# Fitting a nanobody to a lipocalin-like protein

A tyrosine stands among valines, leucines and acidic residues on the strands of our target, a lipocalin-like protein from Larkinella.

Target sequence: MKKVLIFLFALVTLAACKKDTEKAEEVTPKDPAAAIAGAYNVTSFSYEVNGESVVTYNKLPVTEDGVTVSAIANIEKTSEGKVSLVLLLKATGEQDQELDLGEYVAKADGSDYGIYSENGSQLAEIKSGKLDFQASGTSDGETVEIRFTGKK

Starting nanobody: EVQLVESGGGLVQPGGSLRLSCAASGFTFFIIQESWVRQAPGKGLEWIGRIFLNIFTNYNPSLKSLVTISRDNSKNTLYLQMNSLRAEDTATYYCATRAIESGGFPPTLYWGQGTTVTVSS

Here is the predicted structure of the unmutated complex.
Amino acid sequence: MKKVLIFLFALVTLAACKKDTEKAEEVTPKDPAAAIAGAYNVTSFSYEVNGESVVTYNKLPVTEDGVTVSAIANIEKTSEGKVSLVLLLKATGEQDQELDLGEYVAKADGSDYGIYSENGSQLAEIKSGKLDFQASGTSDGETVEIRFTGKK
Amino acid sequence: EVQLVESGGGLVQPGGSLRLSCAASGFTFFIIQESWVRQAPGKGLEWIGRIFLNIFTNYNPSLKSLVTISRDNSKNTLYLQMNSLRAEDTATYYCATRAIESGGFPPTLYWGQGTTVTVSS
């Protein structure tokens, strides 16, 4: 017989939470890997070693002197919660180049998604179909960093 | 197992040219960057240049006019063409390869054992 107490608690909760319906995000259960899979048109790209730029494209695709450079980030589900990430790089007059960046863990983050290394480091954020990838690490005393953005 | 094997070193006269090769084998992972580095006797490592994604090259500005890096993807072999060689180009030349292994970042750096170039009369 707790219905009266629940009713009073519910009224207080509704008064404090009447606008809380906008805060109660409905997280639909689904496989994050399936949710983020697809082709993302790369909009920027950079690669650095020890803080020095090896490649920088602040905007992609870009055309100069009849040569168009573009890239696609292909995210494919490999298993439950896991994705592979492949960059396809194109330039007019050149053979396409594929760079397989490896397999990663996909996780939901509220209504958004993230891509993580096996050791838990976050490498990417996906918000409303926009991909923002940033990975860095040090191996044998050199720091390597890849950054790119993309959208479906 | 991963192996990087340099070849093409030796004795060359000043003003001469030489092409070095770096043959890669045993990679089951994706190569993102390949580099040439040299070490003159008693000196530190000097970066010569690199190739990224088999397309983009960068050179040490002090060496840019003397060297060309290229790659033969069908042979999985990196090349360093050197021209107008001088005594100061005497060094051990190494290739280095960054590859993404299963499990992701950071890329692992692999080194060859080096090939020695001597520029002398």

All structures are modeled, and every verdict on binding is a prediction drawn from them rather than a measurement. Numbering is sequential along each chain, and residues are the binder's unless marked as the target's.

At the start, Ile32, Gln33 and Phe52 meet that tyrosine, target Tyr47, while CDR3 lies around target Val144.

## 1. Proline 107 to isoleucine

With proline 107 changed to isoleucine, predicted affinity is lost. In CDR3, Pro107 rests against target Val144. The variant cannot be placed reliably, so we can only suppose that proline's rigid ring helps shape the loop.

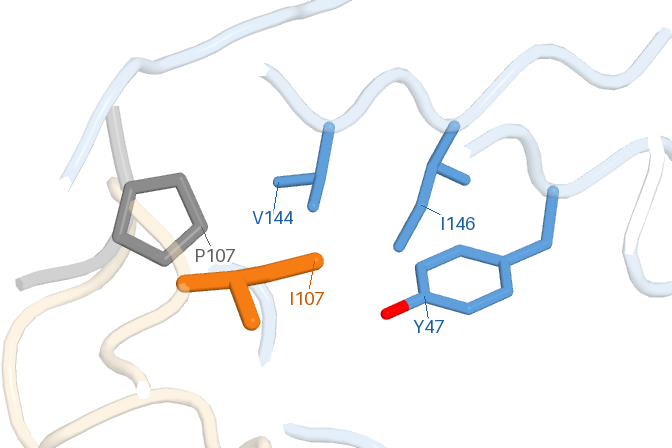
Proline 107 (gray) to isoleucine (orange), with target Tyr47, Val144 and Ile146 in blue. Only one of the repeated predictions is pictured each time, with dashes for its possible hydrogen bonds; the description keeps to bonds found in a majority of the models.

## 2. Leucine 109 to threonine

Changing leucine 109 to threonine leaves predicted binding probably indistinguishable from the running best. Leu109, in CDR3, lies against target Asp140, whereas the smaller, polar threonine only grazes target Ser139 and Asp140. Leucine stays.

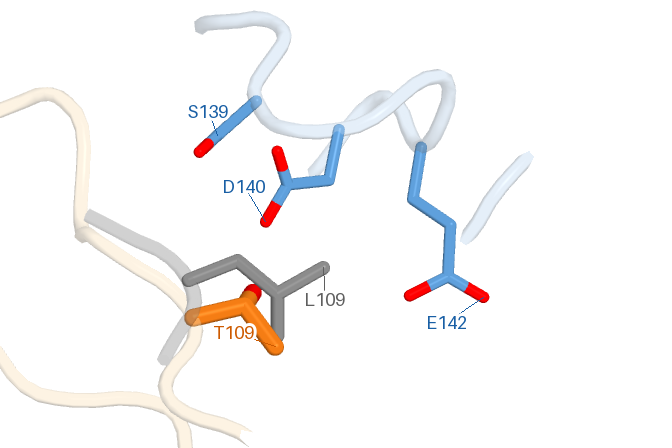
Leucine 109 to threonine, with target Ser139, Asp140 and Glu142.

## 3. Leucine 109 to aspartate

The binder with leucine 109 changed to aspartate is a weaker predicted hit than the running best. No dependable pose emerges, but a carboxylate would plausibly be repelled by target Asp140, which leucine touches.

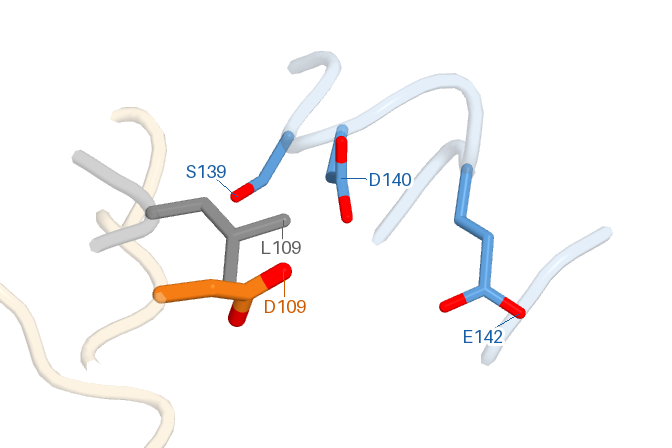
Leucine 109 to aspartate, with target Ser139, Asp140 and Glu142.

## 4. Phenylalanine 52 to leucine

If phenylalanine 52 is changed to leucine, the nanobody is expected to bind worse. This CDR2 ring nestles against target Phe45, Tyr47 and Val55. Leucine may fill that aromatic patch less well, although its placement is too uncertain to tell.

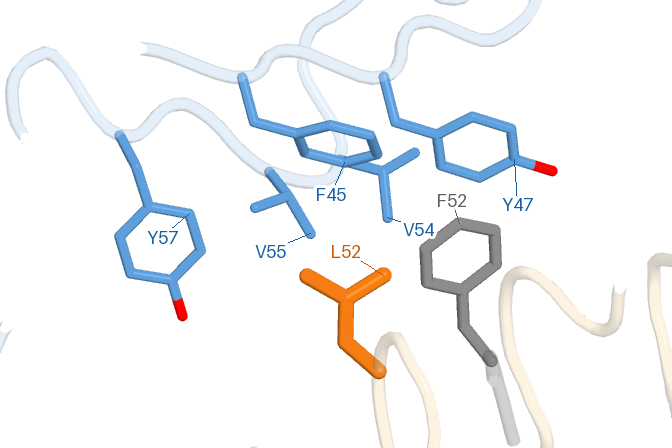
Phenylalanine 52 to leucine, with target Phe45, Tyr47 and Val55.

## 5. Phenylalanine 56 to alanine

As a result of changing phenylalanine 56 to alanine, predicted affinity is gained. In CDR2, Phe56 leans on target Val55 and Tyr57. Alanine merely brushes target Val54 and Val55, and Ile55 loses contact with target Gln97.

These losses do not explain the gain, though the bulky ring may hinder how the loop settles. Ala56 enters the running best.

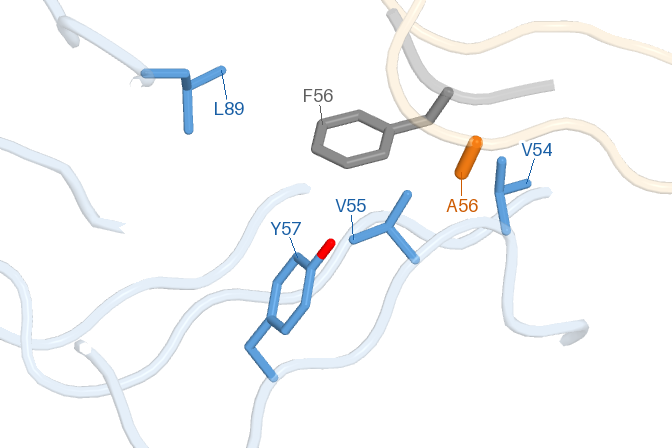
Phenylalanine 56 to alanine, with target Val54, Val55 and Tyr57.

## 6. Phenylalanine 52 to tyrosine

Changing phenylalanine 52 to tyrosine is flagged as probably far looser than the running best in predicted binding. Only a hydroxyl is added, but burying it against target Phe45, Tyr47 and Val55 could cause crowding or strand a polar group. Without a reliable pose, this remains an inference.

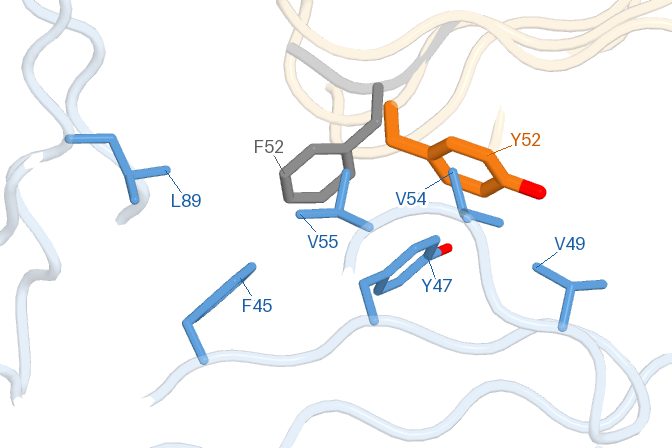
Phenylalanine 52 to tyrosine, laid onto the earlier pose, with target Phe45, Tyr47 and Val55.

## 7. Positions 58, 105 and 107

Changing asparagine 58 to serine, phenylalanine 105 to leucine and proline 107 to alanine gives a weaker predicted hit than the running best. In CDR2, Ser58 scarcely reaches target Val54, where asparagine rests.

In CDR3, Leu105 still meets target Ala135 and Ser136, but lacks phenylalanine's contacts with target Val144 and Ile146 and its backbone hydrogen bond to target Tyr104. Ala107 also leaves target Val144. The smaller side chains seem to thin the interface, but no single change can be blamed.

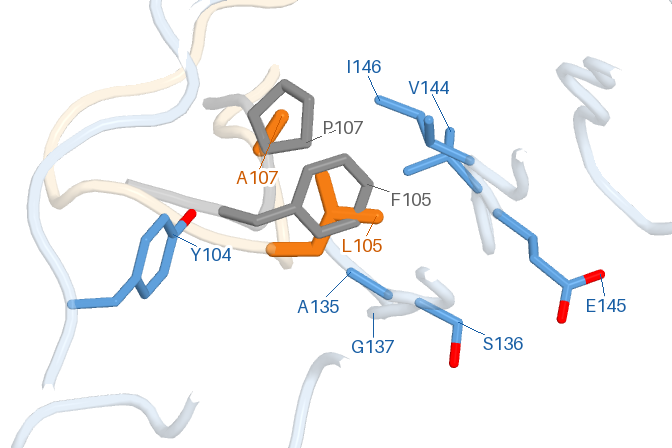
Phenylalanine 105 to leucine and proline 107 to alanine, with target Tyr104, Ala135, Val144 and Ile146.

## 8. Glutamine 33 to methionine

If glutamine 33 is changed to methionine, the nanobody is expected to bind about equally well. This CDR1 position trades its hydrogen bond and packing with target Tyr47 for nonpolar contact with target Val54. Elsewhere, Pro106 gains contact while Arg50, Asn58 and Ile100 lose some. The effects may cancel, and glutamine stays.

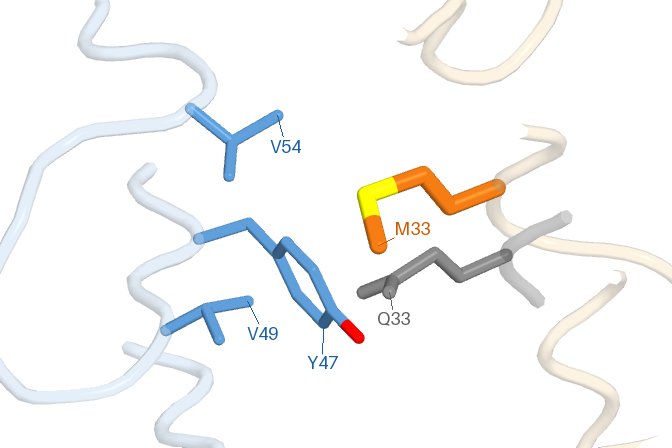
Glutamine 33 to methionine, with target Tyr47, Val49 and Val54.

## 9. Positions 56, 98 and 105

On changing alanine 56 to lysine, arginine 98 to asparagine and phenylalanine 105 to tyrosine, predicted affinity is lost. Lys56 reaches target Val55, and Tyr105 adds a hydrogen bond to the backbone of target Ala135 while leaving target Val144.

In CDR3, Asn98 gives up arginine's salt bridge to target Glu142, hydrogen bond to the backbone of target Ser139 and close contact with target Val144. Gln33 also loses its hydrogen bond to target Tyr47. The individual effects cannot be separated.

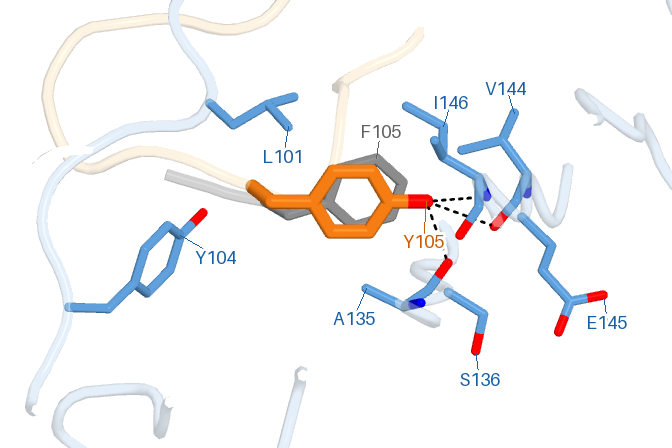
Phenylalanine 105 to tyrosine, with target Tyr104, Ala135, Ser136 and Ile146.

## 10. Phenylalanine 52 to isoleucine

Changing phenylalanine 52 to isoleucine makes the modeled complex probably looser than the running best. Isoleucine touches target Tyr47, Val54 and Val55 but misses target Phe45, which Leu53 now meets. Ile32 also loses contact with target Leu99. A shorter, branched side chain apparently cannot span the patch as the flat ring does.

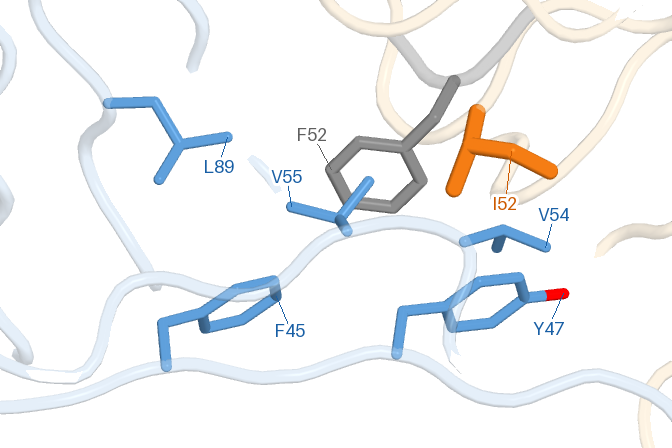
Phenylalanine 52 to isoleucine, with target Phe45, Tyr47, Val54 and Val55.

## 11. Arginine 98 to leucine

The binder with arginine 98 changed to leucine is a far stronger predicted hit than the running best. Leucine keeps the contact with target Val144 but forfeits the salt bridge to target Glu142 and the hydrogen bond to target Ser139. Among other shifts, Gln33 now hydrogen-bonds to target Glu142, and the backbone of Leu109 to target Ser139.

A likely reading is that leucine suits the valine and avoids the cost of burying a charge, while other residues satisfy the polar partners. Leu98 is carried forward.

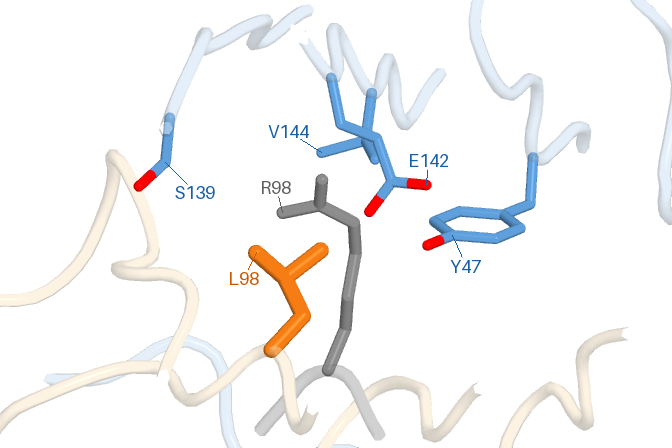
Arginine 98 to leucine, with target Tyr47, Ser139, Glu142 and Val144.

## 12. Proline 107 to isoleucine

If proline 107 is changed to isoleucine with Ala56 and Leu98 in place, the nanobody is expected to bind far worse. Proline still sits against target Val144, and the variant again has no trustworthy pose. As in step 1, the loop may depend on proline's constrained backbone.

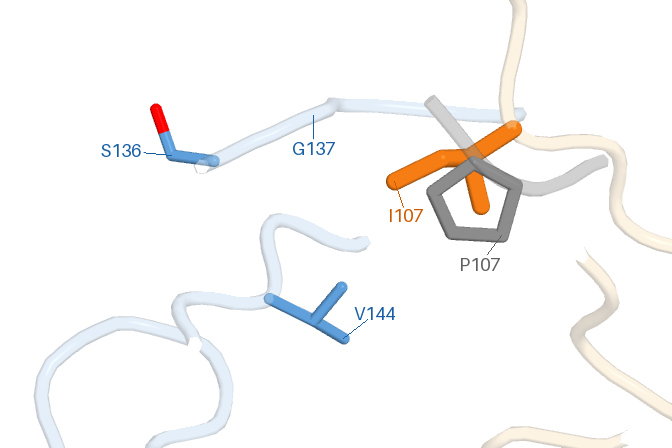
Proline 107 to isoleucine, laid onto the earlier pose, with target Ser136, Gly137 and Val144.

## 13. Positions 30, 108 and 109

As a result of changing phenylalanine 30 to asparagine, threonine 108 to lysine and leucine 109 to threonine, predicted affinity is gained. In CDR1, Asn30 largely releases the ring's contacts with target Glu98, Leu99 and Asp100. Neighboring Phe29 now lies against target Glu98 and pairs backbone to backbone with target Asp100.

Lys108, like the threonine it replaces, only skims target Ser139, though its charge may suit the acidic surroundings. Thr109 keeps the backbone hydrogen bond to that serine, adds a side-chain bond to it and touches target Asp140. Threonine alone makes little difference on the earlier design in step 2, so credit stays with the group, and all three changes are kept.

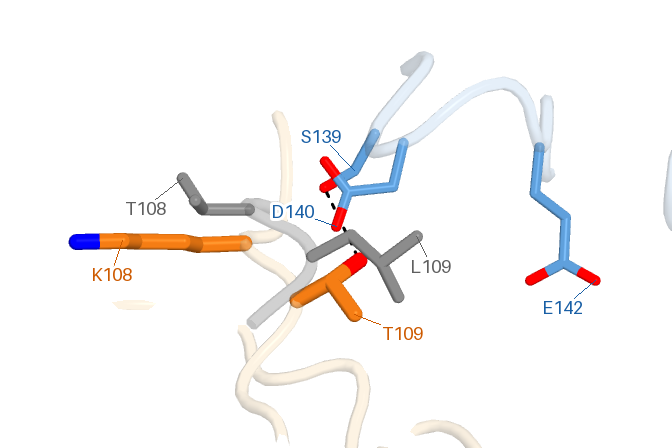
Leucine 109 to threonine and threonine 108 to lysine, with target Ser139, Asp140 and Glu142.

## 14. Leucine 98 to phenylalanine

Changing leucine 98 to phenylalanine leaves predicted binding probably looser than the running best. The ring retains contact with target Val144 and adds target Glu142, but Phe29 loses its hold on target Glu98 and Asp100. Despite new contacts from Asn30, Phe52 and Leu53, the extra bulk may seat the nanobody less well. Leucine stays.

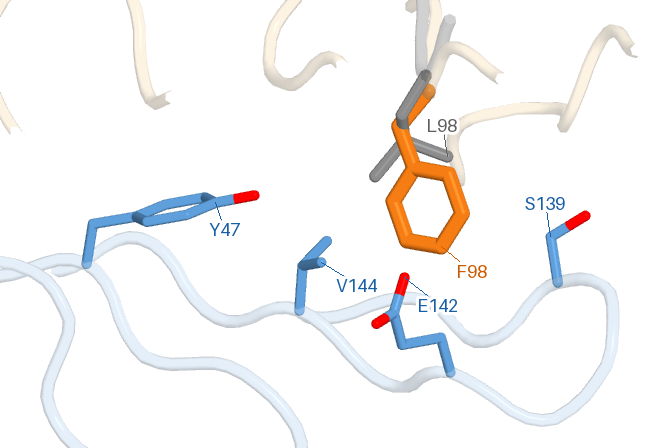
Leucine 98 to phenylalanine, with target Tyr47, Glu142 and Val144.

## 15. Phenylalanine 52 to arginine

The binder with phenylalanine 52 changed to arginine is a far weaker predicted hit than the running best. It cannot be placed with confidence. Presumably a flexible, charged side chain is a poor match for target Phe45, Tyr47 and Val55, which the ring covers.

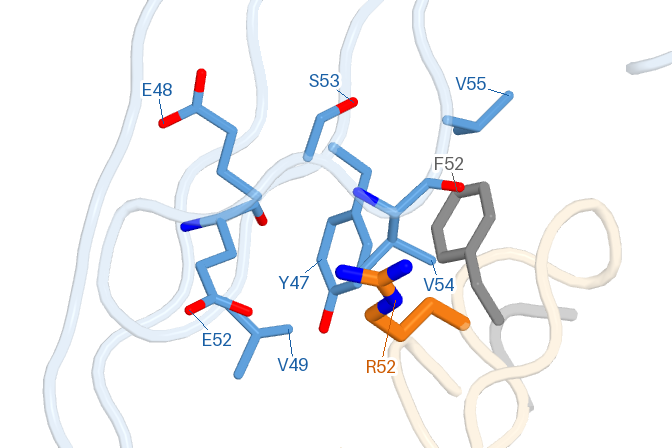
Phenylalanine 52 to arginine, laid onto the earlier pose, with target Tyr47, Val49, Val54 and Val55.

## What the target wants

The best design comes from step 13 and is predicted to bind far better than the start. It carries Asn30, Ala56, Leu98, Lys108 and Thr109.

Final sequence: EVQLVESGGGLVQPGGSLRLSCAASGFTFNIIQESWVRQAPGKGLEWIGRIFLNIATNYNPSLKSLVTISRDNSKNTLYLQMNSLRAEDTATYYCATLAIESGGFPPKTYWGQGTTVTVSS

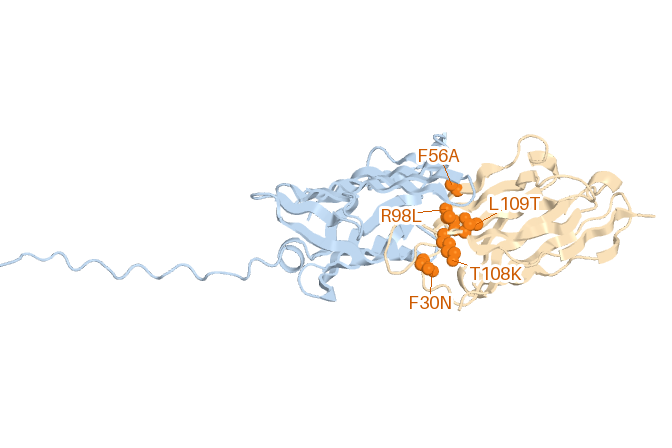
The final complex, with the target pale blue, the binder pale orange and side chains that differ from the start as orange spheres.

The predictions favor a closely fitted nonpolar core: phenylalanine at 52 against target Phe45, Tyr47 and Val55, and leucine at 98 against target Val144. They also favor a small alanine at 56 and proline at 107. Phe105 covers target Ala135, Ser136 and Ile146, although it is never tested alone.

Around that core, the favored model has Gln33 hydrogen-bonded to target Tyr47 and Glu142, and Thr109 to target Ser139. Asn30, Lys108 and Thr109 are supported only as a set.

The predictions advise against aliphatic, hydroxyl-bearing or charged replacements at 52, arginine or phenylalanine at 98, isoleucine at 107, and aspartate at 109 beside target Asp140.